Q: What surface does this minibinder cover on its target, a Trm112 family protein from Streptomyces?

Target: MNPDDPLLKILACPLDKGPLVLLLPEEPGPDAGTDAPAGTGGAADQALYNPRLRRRYPILDGIPQLLPSSGEQVTEDEHERLLERAAS

Starting binder: SNPSDAESLEEIARIAKKFMKMIYRKLKKKGKKKLFKKVFHEQYMLVLLALGKEYGVDLKELRKKLEKNMDEAIKEVDAELAAEAN

Folding the sequences together gives this model.
Amino acid sequence: MNPDDPLLKILACPLDKGPLVLLLPEEPGPDAGTDAPAGTGGAADQALYNPRLRRRYPILDGIPQLLPSSGEQVTEDEHERLLERAAS
Amino acid sequence: SNPSDAESLEEIARIAKKFMKMIYRKLKKKGKKKLFKKVFHEQYMLVLLALGKEYGVDLKELRKKLEKNMDEAIKEVDAELAAEAN
């Protein structure tokens, strides 16, 4: 999914109906080996993010998973990292 | 009825149909084509109707158009995949 995809204009968070931000895959970095909790939905390259509720919805095989149960709560630390990445 | 409302309805439906075709194509390739309408209704229909409400479009007409677009997406993707298999 491209950042300019018109689909982003019609998708919204199922909880607050507000806009979602496309998160692009992180490149493998020197710290990519930190122990991440299992259950990030393996092989999810992209996600849609609600920064207001700190919820992340995986995009699996290009299909956004927008059930309320498909969302992951993002920790405050992860939220800050996501904001720093979007700001650059 | 407002002409900008009709334009918004058609734009939402057009974007949604492209998305429907992508979903159906992926589900069919996984042998899960029968789940397409369930997945679309559960995950996306209400979000699209909420967007239509924000733009002031007729929600009954938008839902009707989205239902029609799902049937069209199925037929178009089935034809496209059959052509690719030959």

A: Two binder helices cover a short target helix, P6 to I10, and loop residues within L11 to P19 and D61 to L67. All structures and outcomes here come from computation, not measurement. Each variant is compared with the template, the best design so far.

Q: Binder L48, in helix 2, rests against target I10. Does L48F strengthen binding?

A: No, predicted binding gets weaker. The variant has no reliable pose, so its contacts are unknown; the ring may be too bulky here.

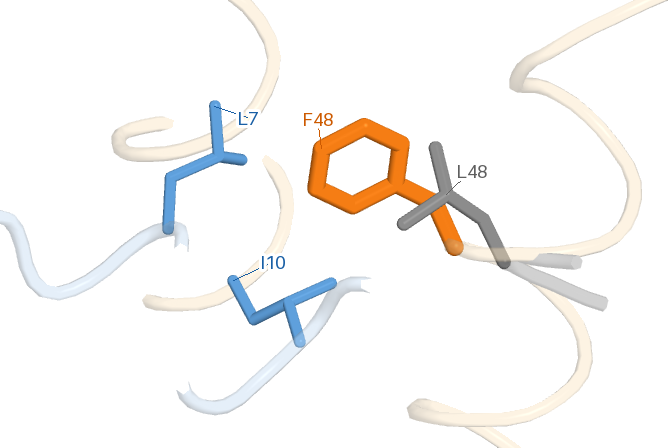
Binder L48F beside target L7 and I10, with the old side chain gray, the new one orange and target residues blue. The close-ups each come from a single predicted structure, whose polar contacts are dashed; some don't hold up in repeat predictions, and the text doesn't count them.

Q: Binder A50, also in helix 2, touches target K17. Does A50V bring about stronger binding than the template's?

A: No; modelled binding matches the template. Valine still meets K17 and binder L46 joins it, apparently adding little against that flexible lysine.

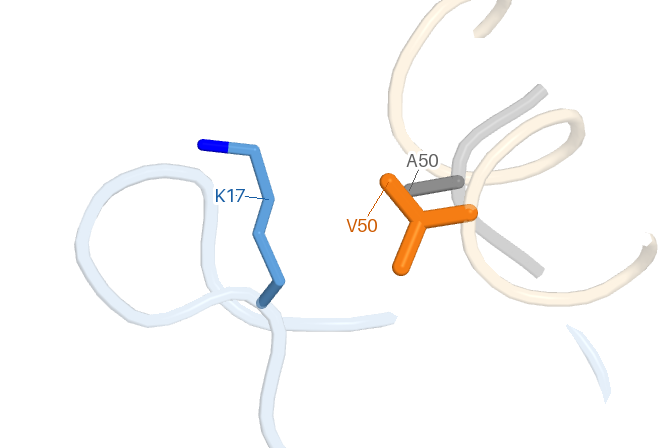
Binder A50V beside target K17.

Q: In helix 1, binder K26 hydrogen-bonds to the backbone of target D61 and leans on D61 and I63. How does K26N rate?

A: Neutral, the prediction suggests. Asparagine keeps only the I63 contact, so the hydrogen bond seems dispensable.

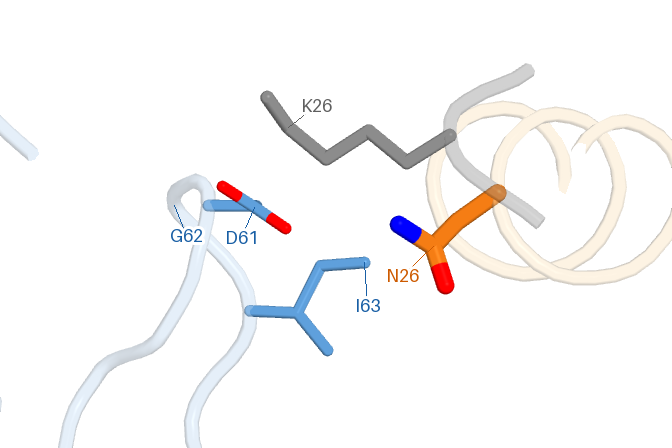
Binder K26N beside target D61, G62 and I63.

Q: Binder E7, in a loop, has no steady target contact, while K26 meets target D61 and I63. True or false: E7L+K26V strengthens binding.

A: True, predicted binding improves, and this becomes the template. Binder L7 reaches target K9, and V26 touches D61 and I63 without the hydrogen bond. Added nonpolar contact may help, but neither replacement can be credited alone.

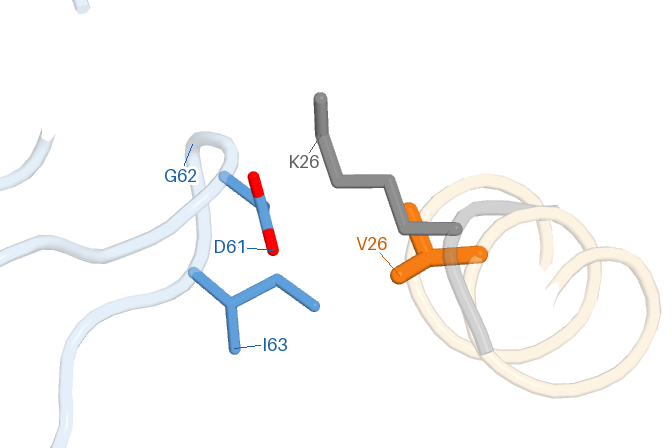
Binder K26V beside target D61, G62 and I63.

Q: In helix 1, binder I15 sits against target P6, L7 and I10, and binder I23 against target I63. What is the net effect of I15W+I23W?

A: A large net loss in computed binding, with no dependable pose. The tryptophans probably crowd the interface, though either could be responsible.

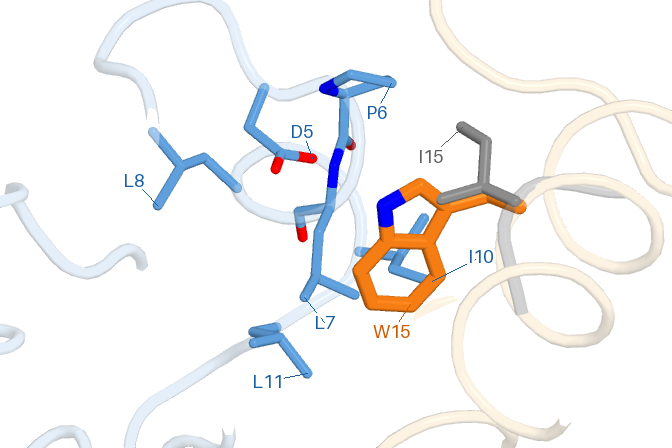
Binder I15W, laid onto the earlier design's pose, beside target D5, P6, L7, L8, I10 and L11.

Q: Does I15K alone, facing those same target residues P6, L7 and I10, strengthen binding?

A: No, binding is predicted to be far weaker, and the binder cannot be placed with confidence. Burying a charge against this nonpolar patch is probably costly.

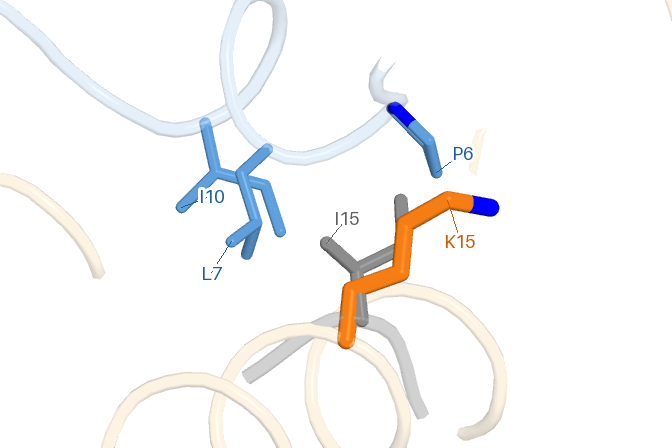
Binder I15K beside target P6, L7 and I10.

Q: Binder Q43, in helix 2, hydrogen-bonds to the backbone of target L66 and touches L67. Does Q43L bring about stronger binding?

A: No, modelled binding weakens. Leucine keeps the L67 contact, but its side chain cannot hydrogen-bond, which likely explains the loss.

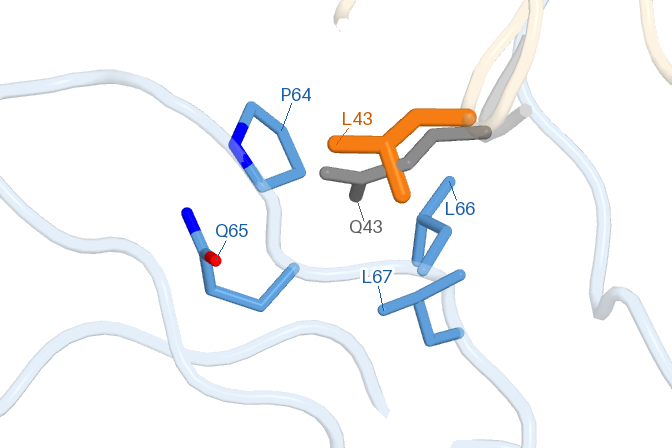
Binder Q43L beside target P64, Q65, L66 and L67.

Q: Binder K30, in helix 1, forms a salt bridge with target D61. How does K30I rate?

A: Most likely harmful, going by the prediction. Isoleucine makes no lasting target contact, which suggests that the charge pair matters.

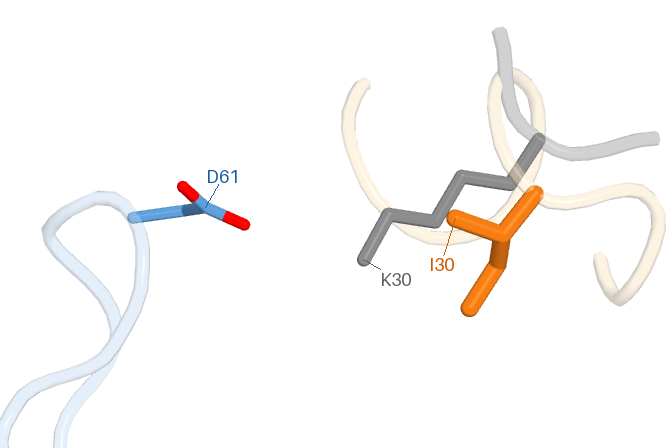
Binder K30I beside target D61.

Q: Binder I23 lies against target I63. True or false: I23E strengthens binding.

A: False; computed binding gets far weaker, and no trustworthy pose emerges. Glutamate would presumably give up water to face a hydrocarbon side chain that cannot satisfy its charge.

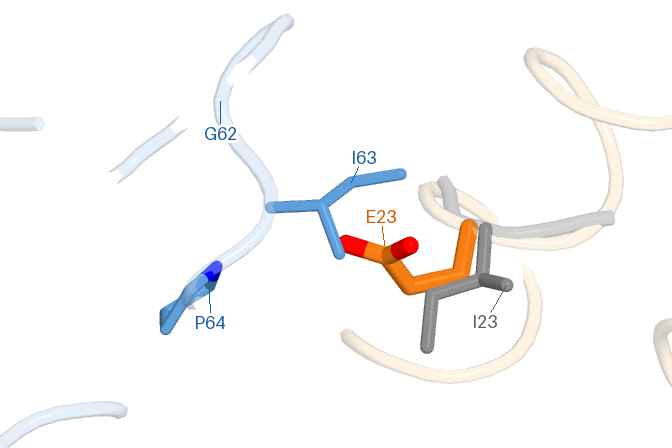
Binder I23E, laid onto the earlier design's pose, beside target G62, I63 and P64.

Q: Binder Y44, in helix 2, hydrogen-bonds to the backbone of target P64 and rests on L66. What is the net effect of Y44R?

A: A large predicted loss, with the binding geometry left uncertain. Flexible, charged arginine probably cannot imitate a ring that both packs and holds a hydroxyl in place.

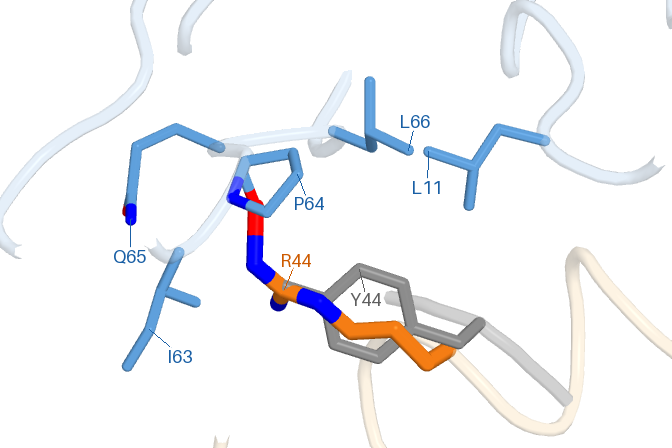
Binder Y44R beside target L11, I63, P64, Q65 and L66.

Q: Back at binder Q43, with its bond to target L66 and contact with L67, does Q43V strengthen binding?

A: No, it is expected to be far weaker, and no pose is reliable. Like leucine, valine cannot make the hydrogen bond; its shorter reach and poorer helix propensity may add to the cost.

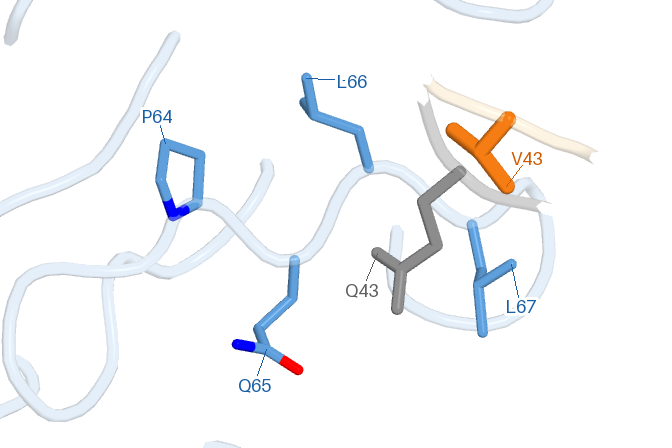
Binder Q43V beside target P64, Q65, L66 and L67.

Q: The binder's loop residue L7 touches target K9. Does L7W bring about stronger binding?

A: No, predicted binding weakens. Tryptophan touches both K9 and I10 of the target, so the contacts do not explain the loss.

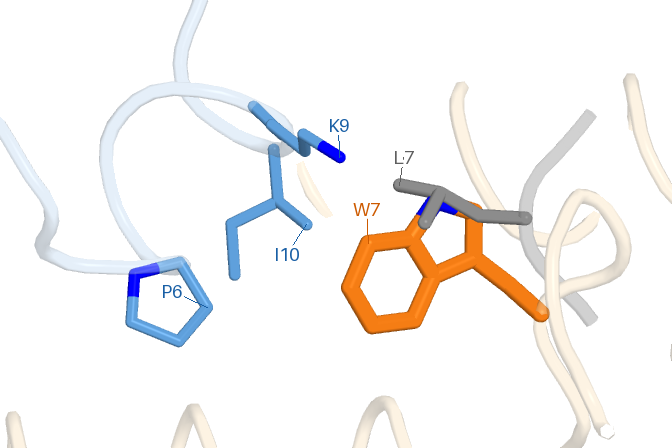
Binder L7W beside target P6, K9 and I10.

Q: Binder L51, in helix 2, leans on target I10. How does L51R rate?

A: Highly beneficial in the prediction, and it joins E7L+K26V in the template. Arginine hydrogen-bonds to the backbone of target K9 and L11 and lies along I10, L11 and A12. Binder Y55 gains a bond to the K9 backbone, while binder V47 loses touch with L11. Arginine's long stem probably preserves packing while its tip reaches exposed carbonyls near the end of the target helix.

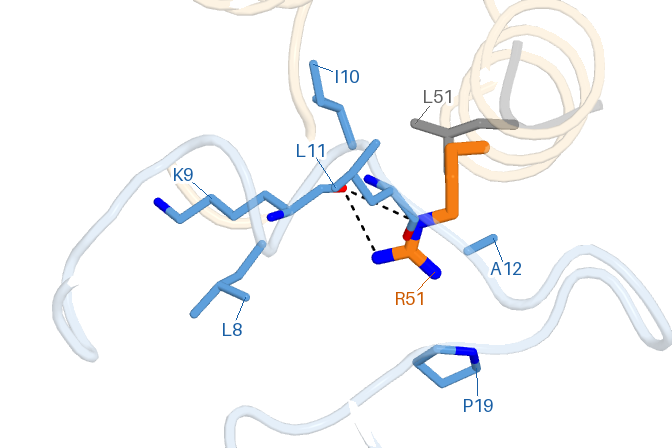
Binder L51R beside target L8, K9, I10, L11, A12 and P19.

Q: In this template, binder I15 meets target P6, L7 and I10, and binder Q43 bonds to target L66 while touching L66 and L67. True or false: I15K+Q43V strengthens binding.

A: False; modelled binding gets far weaker. Lysine keeps P6 and I10 but loses target L7, and valine keeps the packing without the hydrogen bond. Each replacement hurts alone in the previous template, and R51 apparently cannot offset the pair.

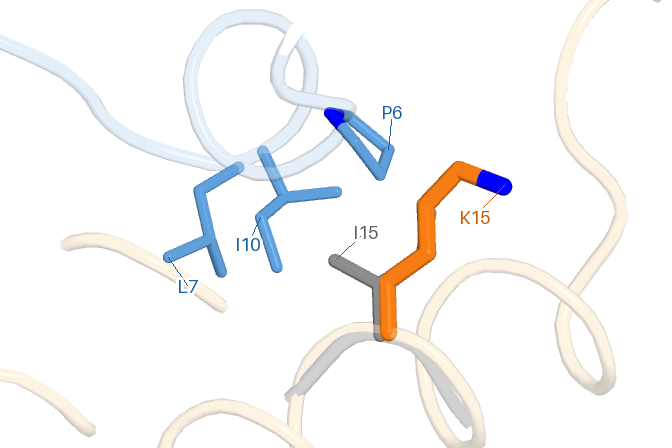
Binder I15K beside target P6, L7 and I10.

Q: Binder L48 still rests against target I10. What is the net effect of L48I?

A: A net gain in predicted binding, so it is carried forward. The contact is still I10, which leaves the cause unclear. Given the loss with phenylalanine, shape may matter here, with isoleucine's branching fitting best of the three.

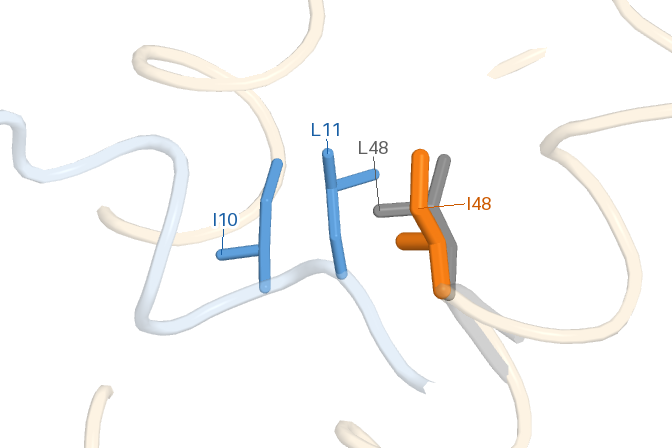
Binder L48I beside target I10 and L11.

Q: Binder K30 pairs with target D61. Does K30R strengthen binding?

A: No, computed binding stays about the same, and the template keeps lysine. Arginine preserves the salt bridge, so either positive side chain seems to serve.

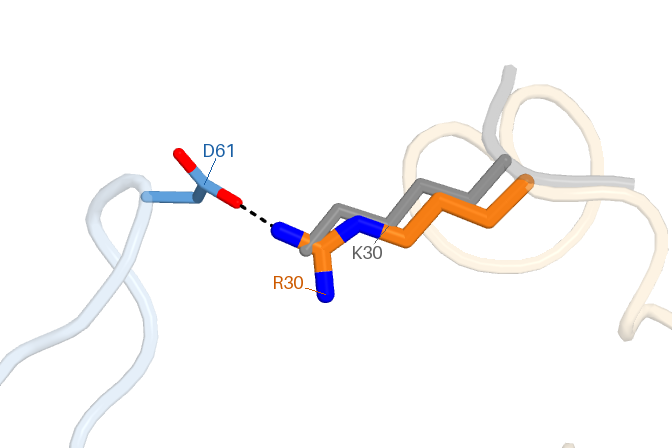
Binder K30R beside target D61.

Q: Binder I12, in helix 1, touches target I10. Does I12V bring about stronger binding?

A: No; predicted binding matches the template, which keeps I12. Valine still reaches I10, so the missing carbon seems unimportant.

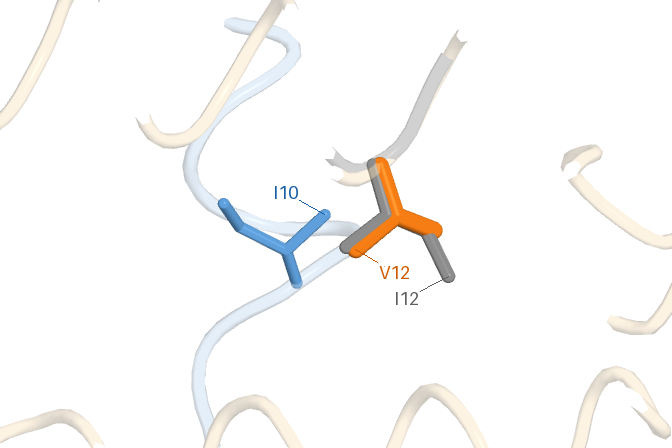
Binder I12V beside target I10.

Q: How does I15V rate, where binder I15 meets target P6, L7 and I10?

A: Most likely neutral, as modelled, so I15 stays. Valine holds the same contacts, probably because, unlike lysine, it remains compact and nonpolar.

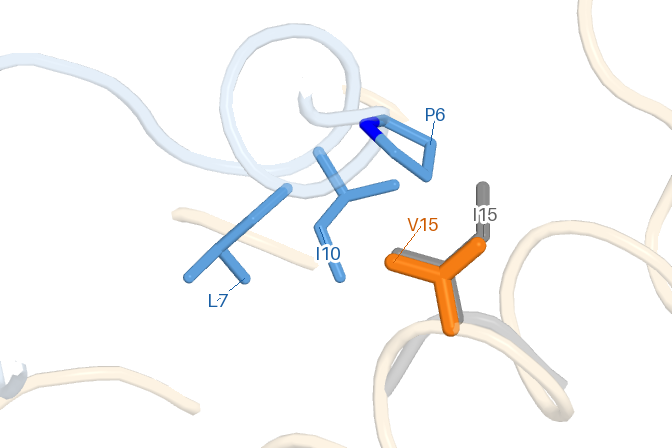
Binder I15V beside target P6, L7 and I10.

Q: Which design is best overall?

A: The one carrying E7L+K26V+L48I+L51R, which has a confidently modelled interface and is predicted to bind far better than the start.

Its sequence: SNPSDALSLEEIARIAKKFMKMIYRVLKKKGKKKLFKKVFHEQYMLVILARGKEYGVDLKELRKKLEKNMDEAIKEVDAELAAEAN

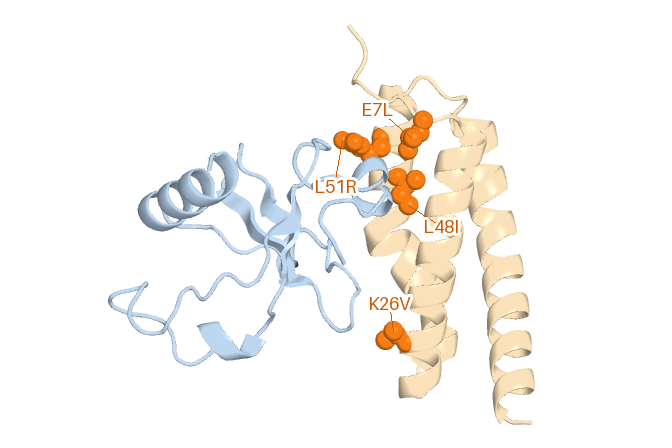
The whole final complex, with the target pale blue, the binder pale orange and side chains that differ from the start as orange spheres.

Q: What does this target want from a binder?

A: The predictions favor compact nonpolar side chains against its hydrophobic patches: isoleucine or valine at binder positions 12 and 15 and isoleucine at 48, all around target I10, and isoleucine at 23 against target I63. They also favor side chains that hydrogen-bond to the target backbone, with binder Q43 reaching L66, Y44 reaching P64, and R51, joined by Y55, reaching K9. A positive residue at binder position 30 suits target D61.

Binder L7 and V26 are favored as a pair, while positions 26 and 50 tolerate the modest changes tried. The predictions argue against charge at binder 15 or 23, arginine at 44, nonpolar replacements at 30 or 43, and large rings at 7, at 48, or at 15 and 23 together.